The target was tRNA 2-thiouridine synthesizing protein A from Rhodospirillaceae.

Target sequence: MTATDPPNADRTADRVLDARDLRCPLPVLRARKVLVGMEAGAVLEVCANDPASVEDFRRFCEQGAADLVAQHAEGDGLYRHWLRRRPA

Starting nanobody, numbered sequentially: EVQLVESGGGLVRAGGSLRLSCAASLRTSYGSNYNMGWFRQDPGKEREFVAAINSKDGSTSYPDSVKGRFTISKDNARNAVYLQMNNLKPEDTAVYYCAVWWTSGNGRWELWYWGQGTQVTVSS

A model of the two together, with the target as the first chain:
Amino acid sequence: MTATDPPNADRTADRVLDARDLRCPLPVLRARKVLVGMEAGAVLEVCANDPASVEDFRRFCEQGAADLVAQHAEGDGLYRHWLRRRPA
Amino acid sequence: EVQLVESGGGLVRAGGSLRLSCAASLRTSYGSNYNMGWFRQDPGKEREFVAAINSKDGSTSYPDSVKGRFTISKDNARNAVYLQMNNLKPEDTAVYYCAVWWTSGNGRWELWYWGQGTQVTVSS
């Protein structure tokens, strides 16, 4: 993506999972459980405060568990991950 | 890990100028094609895009609300970006955030890092 397209920094989700204060691997395990109960194509936002969650959710999605839509590392230490439920 | 530190905010009268700086530590390799830029936010509102510059081709982007008044530039040696804000108006009052973001080559995912913000206040 080039700088000529106006970026959209805001994201919406169909569900939010608060996984703050959880350590690896718990945020990923909890996200997987929530995703199983969602409709295909729906988006889960996972909130974490562990910097390791960036790579953890990348690997989770690379293994096929969900589609990785976006990740934001906020300036206050909040990490937000948007995961799309894959078709069954 | 990526770290972003903003500076240069403050109080200025309408018609004045400010220059914001953002020093970046890009310690991870998410690729050499990324964007850096500035967003601003009023309390209770979404972050509004202000300016961006692409690392690969140096292209810049601005919304109409700031075009001609704000200029983004990048110092590759210092890995820093700057926002020159001229002819400031009271509606430019906001917290200004530096951001860096990567997208996949096919647009399938985005990764964003945000600074903590610097306050800009423009008095009439």

All structures, and all reported gains, losses and ties, were computed rather than measured.

The first mutant combined G107K and W112V in CDR3. Gly107 had no steady contact, while Trp112 packed on target Pro7, Ala9 and His72 and made backbone hydrogen bonds with Gln71 and Ala73. This variant gained predicted affinity and became the running best. Lys107 grazed target Asp5, and Val112 kept all but the Ala9 contact. Binder Trp101 and Glu110 gained packing on target Pro6 and Pro7, respectively, so the smaller valine may have allowed a closer fit, though neither substitution was tested alone.

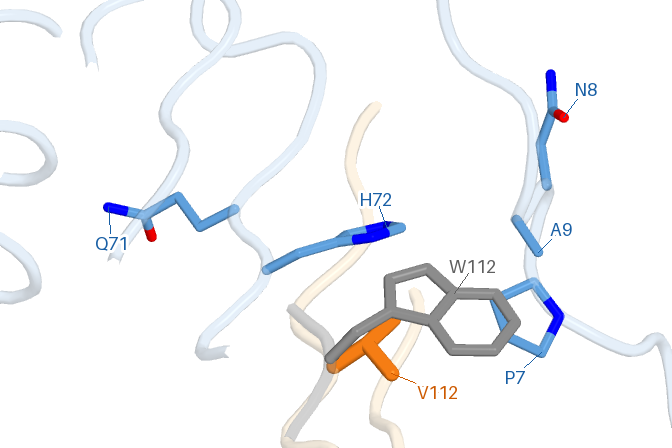
W112V near target Pro7, Ala9, Gln71 and His72, with the old side chain gray, the new one orange and target residues blue. Each close-up shows one of several predicted models, with close polar atoms joined by dashes; the description keeps to bonds found in a majority of the models.

The binder was next changed by S55W and R108S. Ser55 in CDR2 had no steady contact, and Arg108 only brushed target Leu68 and Val69. Predicted binding showed no net effect, so the running best stayed. Trp55 found no partner and Ser108 brushed the same residues, suggesting that neither side chain contributed much.

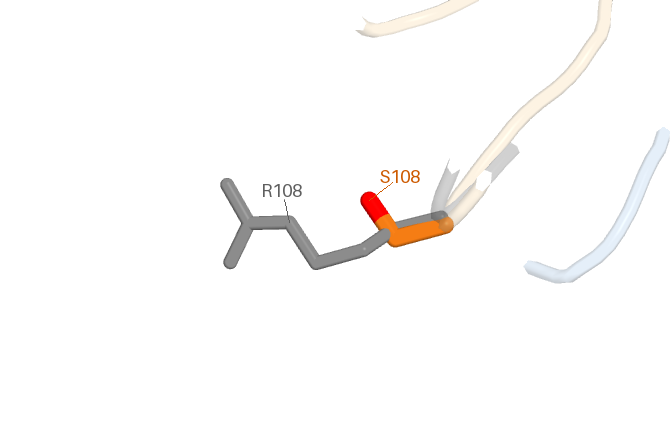
R108S, with no target residue close enough to be drawn.

N54E, R108Y and E110Y replaced the unengaged Asn54 in CDR2, the peripheral Arg108 and the well-connected Glu110. That glutamate formed a salt bridge with target Arg11, packed on Pro7 and Ala70, and hydrogen-bonded to His72 and the backbone of Val69 and Gln71. With these put in, predicted affinity fell sharply. Glu54 reached target Ala3 and Tyr108 grazed Val69. Tyr110 kept the backbone pairing and met target Asp5, Pro6 and Pro7, but lost Arg11 and His72. Those losses may have mattered, but so may either accompanying substitution.

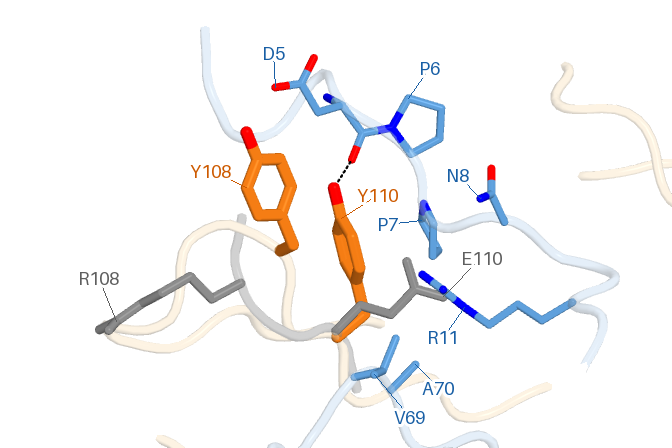
E110Y and R108Y with target Asp5, Pro6, Pro7, Arg11 and Val69.

E110Q removed the charge facing target Arg11, and V112G removed the side chain resting on Pro7 and His72. Judged against the running best, the pair greatly diminished predicted binding. No reliable pose emerged. Glycine plausibly loosened the stretch of CDR3 paired with the target's strand, although the glutamine could have shared the blame.

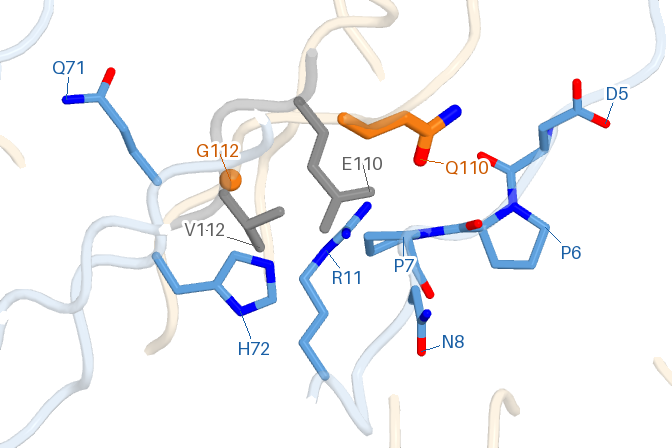
E110Q and V112G, laid onto the earlier pose, near target Pro7, Arg11, Gln71 and His72.

Y30D and N35P in CDR1 came with W101V in CDR3. Tyr30 had packed on target Arg58, Asn35 had skimmed Thr4, and Trp101 had lain against Pro6 and Pro7. Predicted binding went far down. The complex could not be modelled with confidence. Aromatic rings stack well on proline, so losing the tryptophan was one plausible cause, and distortion of CDR1 by the new proline was another.

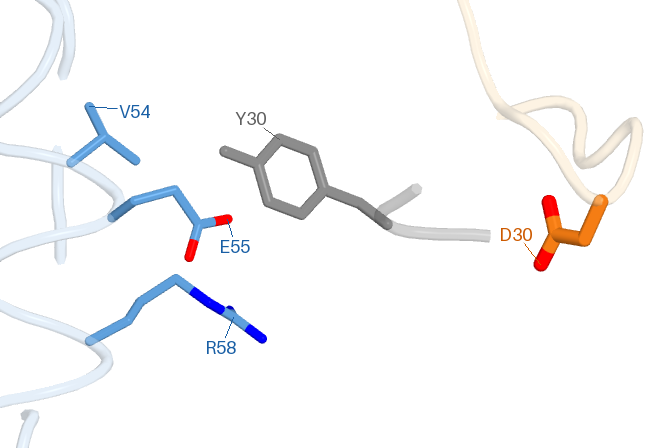
Y30D, laid onto the earlier pose, near target Val54, Glu55 and Arg58.

Y30F took the hydroxyl off the ring against target Arg58, while V112Y enlarged the residue on Pro7 and His72. Here, predicted binding got worse. The pose shifted, Phe30 lost steady contact, and Tyr112 traded target Pro7 for Ala9. Binder Trp101 and Glu110 gave up the packing gained in the first mutant, consistent with a bulky ring at 112 preventing the closer fit.

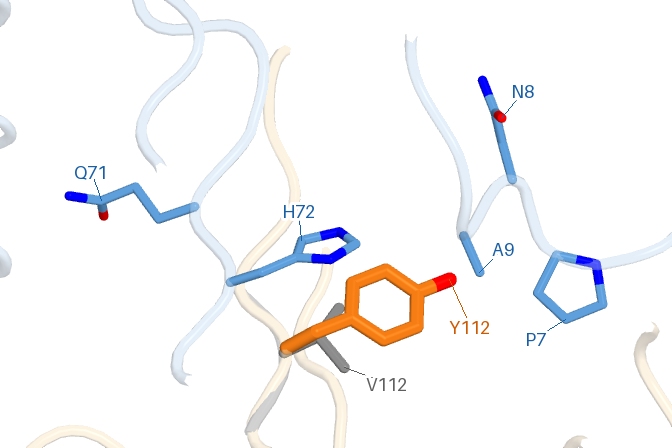
V112Y near target Pro7, Ala9, Gln71 and His72.

L111F and V112I enlarged neighbors in CDR3: Leu111 packed on target Val54 and Gln71, and Val112 on Pro7 and His72. This mutant lost much of its predicted affinity. Both new residues kept those partners, but the pose moved and binder Glu110 lost its hydrogen bond to target His72. Extra bulk may have strained the paired strands, though the contacts hardly explained so large a drop.

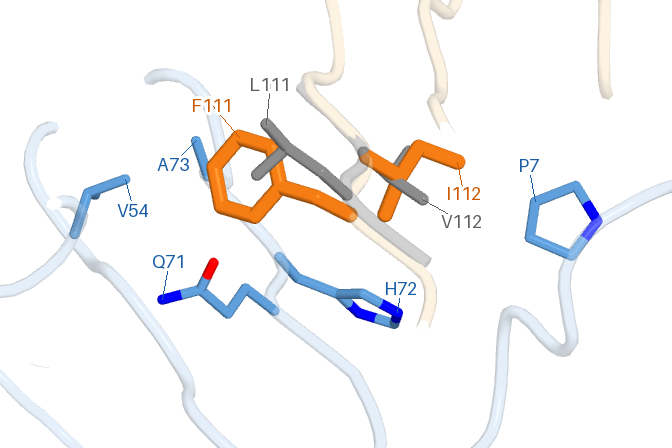
V112I and L111F with target Pro7, Val54, Gln71, His72 and Ala73.

K107R altered the lysine grazing target Asp5, and E110P replaced the glutamate bound to Arg11 and the Val69–Gln71 backbone. What followed was a predicted impairment. Arg107 sat near the like-charged target Arg58. Pro110 packed on target Leu68, Val69 and Ala70 but lost the salt bridge and the backbone bond to Val69. Proline has no amide hydrogen to donate, so weaker strand pairing and charge repulsion were both plausible causes.

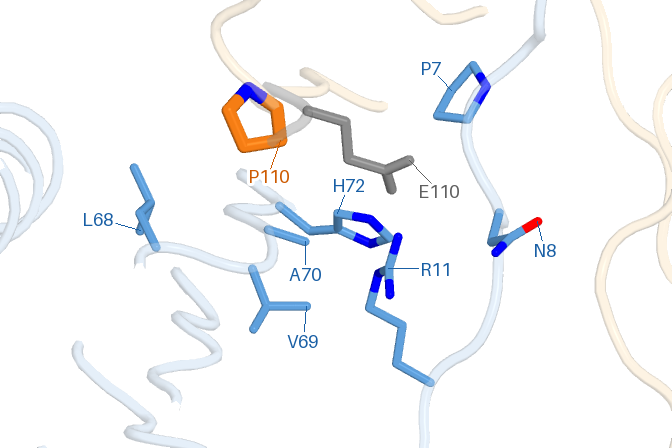
E110P among target Pro7, Arg11, Leu68, Val69, Ala70 and His72.

R108S, W109F and E110W rewrote a run of CDR3 in which Arg108 brushed target Leu68 and Val69, Trp109 packed on Leu68, and Glu110 held Arg11. With these in the binder, predicted affinity rose, and the mutant became the running best. Ser108 remained peripheral, while Phe109 lay along target Leu68 through Gln71. Trp110 kept the backbone pairing and covered target Asp5, Pro6 and Pro7. The salt bridge was therefore dispensable in this combination, perhaps offset by broad ring packing. The earlier tyrosine had reached the same residues and fared poorly, so either the larger ring or the accompanying substitutions mattered.

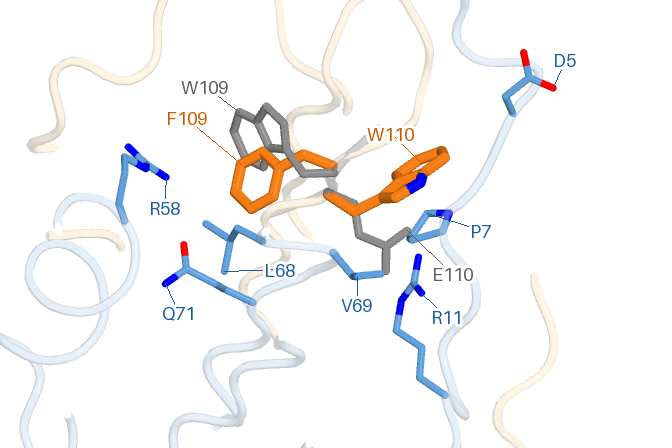
E110W and W109F with target Asp5, Pro7, Arg11, Leu68, Val69 and Gln71.

I53F changed a CDR2 residue without steady contact, and F109L replaced the ring spanning target Leu68 through Gln71. Against the new running best, the pair conferred much weaker predicted binding. Phe53 found no partner, Leu109 reached only target Leu68, and binder Lys107 lost a salt bridge it had formed with target Asp5. Leucine may have offered too little flat surface, though Phe53 could also have disturbed the nanobody itself.

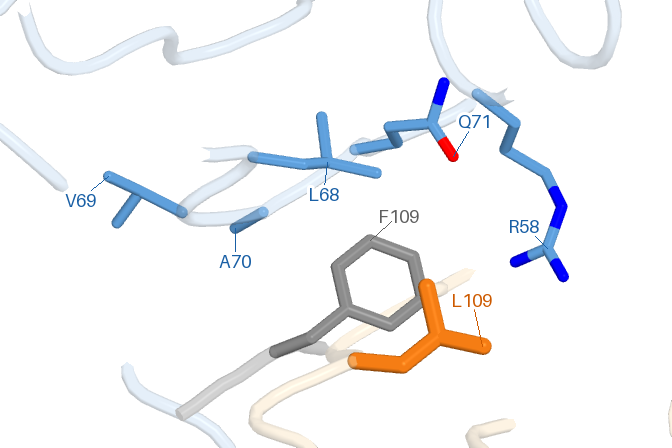
F109L beside target Arg58 and Leu68 through Gln71.

F109L was then paired with W101V, removing the rings on target Leu68 through Gln71 and on Pro6 and Pro7. Predicted binding went down steeply. No dependable pose was found. Each substitution had now appeared in two poor mutants, suggesting a need for aromatic residues at both sites without isolating either.

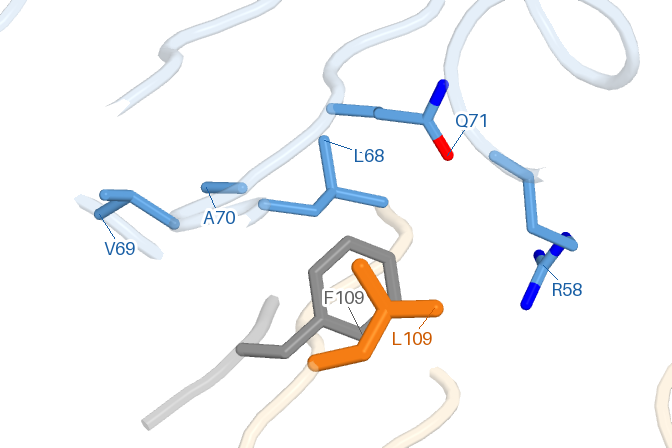
F109L with target Arg58, Leu68, Val69, Ala70 and Gln71.

Y30F and F109W exchanged the aromatic residues on target Arg58 and along Leu68 through Gln71. For this pair, predicted binding stayed about where it was, and the running best was retained. Phe30 kept target Arg58, Trp109 packed only on Leu68, and binder Trp110 picked up target Ala70. Since leucine at 109 had also touched only Leu68, aromatic character may have counted for more than reach. The tie also pointed to V112Y as the likelier problem in the earlier Y30F mutant.

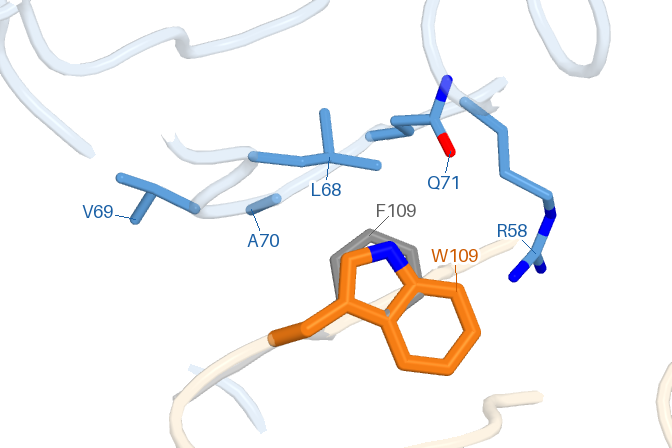
F109W near target Arg58 and Leu68 through Gln71.

L111F and Y113F altered the CDR3 residues packed on target Gln71 and Ala73, respectively. The variant lost a great deal of predicted affinity. Phe111 added target Val54 and Phe113 kept Ala73, but binder Phe109 moved off target Leu68 and Ala70 toward Asp5, Pro6 and Pro7. Framework Arg47 also lost its hydrogen bond to the target's Ala9 backbone. Both mutants containing L111F had done badly, hinting that a ring there disturbed the seating of CDR3.

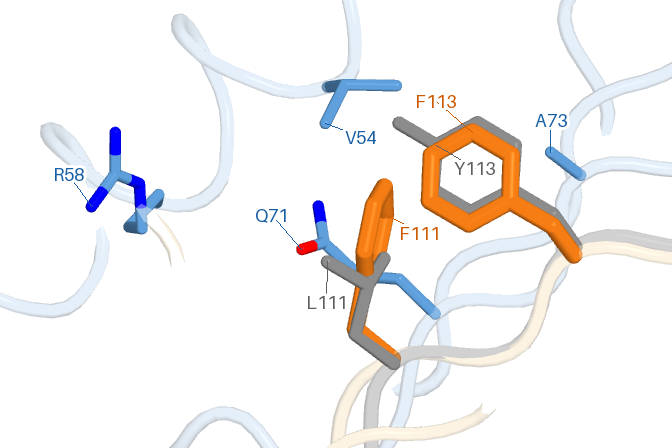
L111F and Y113F with target Val54, Arg58, Gln71 and Ala73.

The binder was then changed by N35A in CDR1 and S59R in CDR2. Asn35 by now had no steady contact, and Ser59 just reached target Ala3. An enhancement in predicted binding followed, making this the running best. Ala35 lightly touched target Ala3 and Thr4, as did Arg59, which also reached Thr2. Binder Ala52 gained packing on target Thr4, and Trp101 hydrogen-bonded to the Asp5 backbone. Together, the substitutions seemed to help the target's N-terminal segment settle against the nanobody.

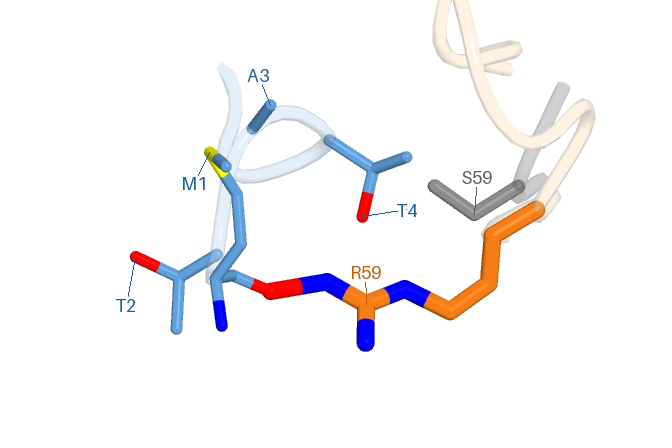
S59R beside target Met1, Thr2, Ala3 and Thr4.

V112Y and Y113M replaced the valine on target Pro7 and His72 and the tyrosine on Ala73. With both in place, predicted affinity fell heavily. No trustworthy pose remained to explain why. Crowding at 112 would fit the earlier tyrosine result, but losing the ring at 113 may have contributed.

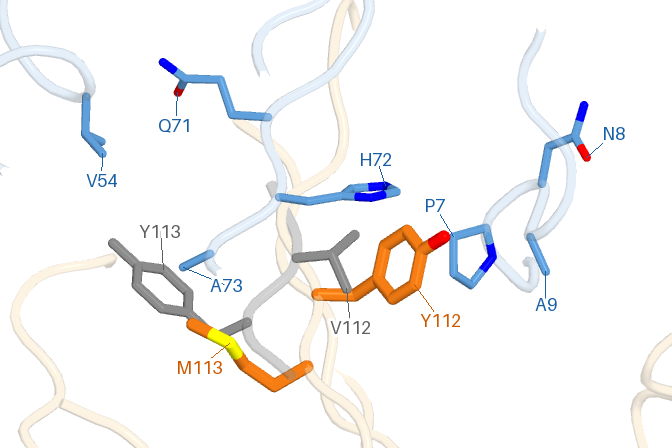
V112Y and Y113M with target Pro7, Ala9, Gln71, His72 and Ala73.

R59S, F109W and V112Y changed the residues skimming target Thr2 through Thr4, spanning Leu68 through Gln71, and resting on Pro7 and His72. Relative to the running best, they severely diminished predicted binding. Ser59 made no steady contact, Trp109 packed on target Leu68 and hydrogen-bonded to Gln71, and Tyr112 lost Pro7. Binder Phe39, Arg47 and Trp101 also lost contacts with the target's N-terminal segment. Because F109W had been tolerated earlier, the bulky tyrosine and the missing arginine were the likelier causes.

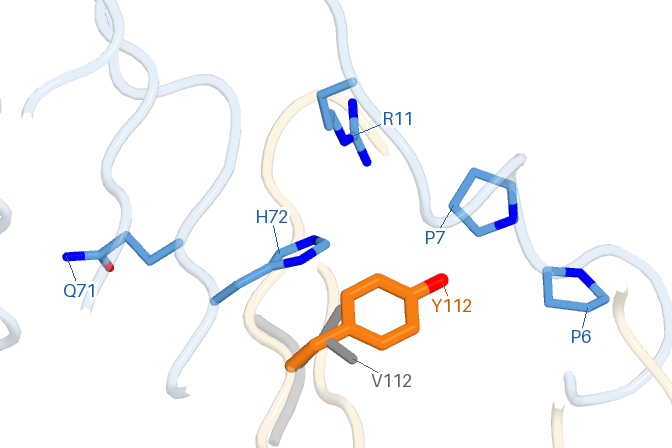
V112Y near target Pro6, Pro7, Arg11, Gln71 and His72.

The best design overall carried N35A, S59R, G107K, R108S, W109F, E110W and W112V. It was predicted to bind far better than the starting nanobody, with a confidently modelled interface.

Final sequence: EVQLVESGGGLVRAGGSLRLSCAASLRTSYGSNYAMGWFRQDPGKEREFVAAINSKDGRTSYPDSVKGRFTISKDNARNAVYLQMNNLKPEDTAVYYCAVWWTSGNKSFWLVYWGQGTQVTVSS

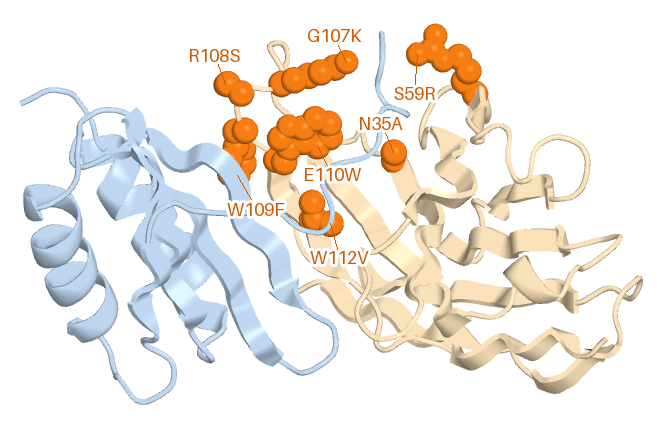
The whole final complex, with the target pale blue, the binder pale orange and side chains that differ from the start as orange spheres.

The predictions favored a binder that paired its backbone with the target's Val69–Gly75 stretch through positions 110, 112 and 114 while cradling the target's N-terminal segment. Along that stretch, the preferred side chains were an aromatic at 109, leucine at 111, a compact valine at 112 and tyrosine at 113, with the untested framework Trp114 against target Ala9, His72 and Glu74. Binder Trp101 and Trp110 supplied broad rings for target Pro6 and Pro7, supported by framework Phe39 and Phe49. Positive charges complemented the target's acids, binder Lys107 meeting Asp5 and Arg47 meeting Asp10 and Glu74, while binder Ala35 and Arg59 together suited the extreme N-terminus.

With the caution that substitutions were always tested in groups, the predictions argued against small aliphatic replacements for the rings at 101 and 109, proline at 110, phenylalanine at 111, and either glycine or anything larger than valine at 112.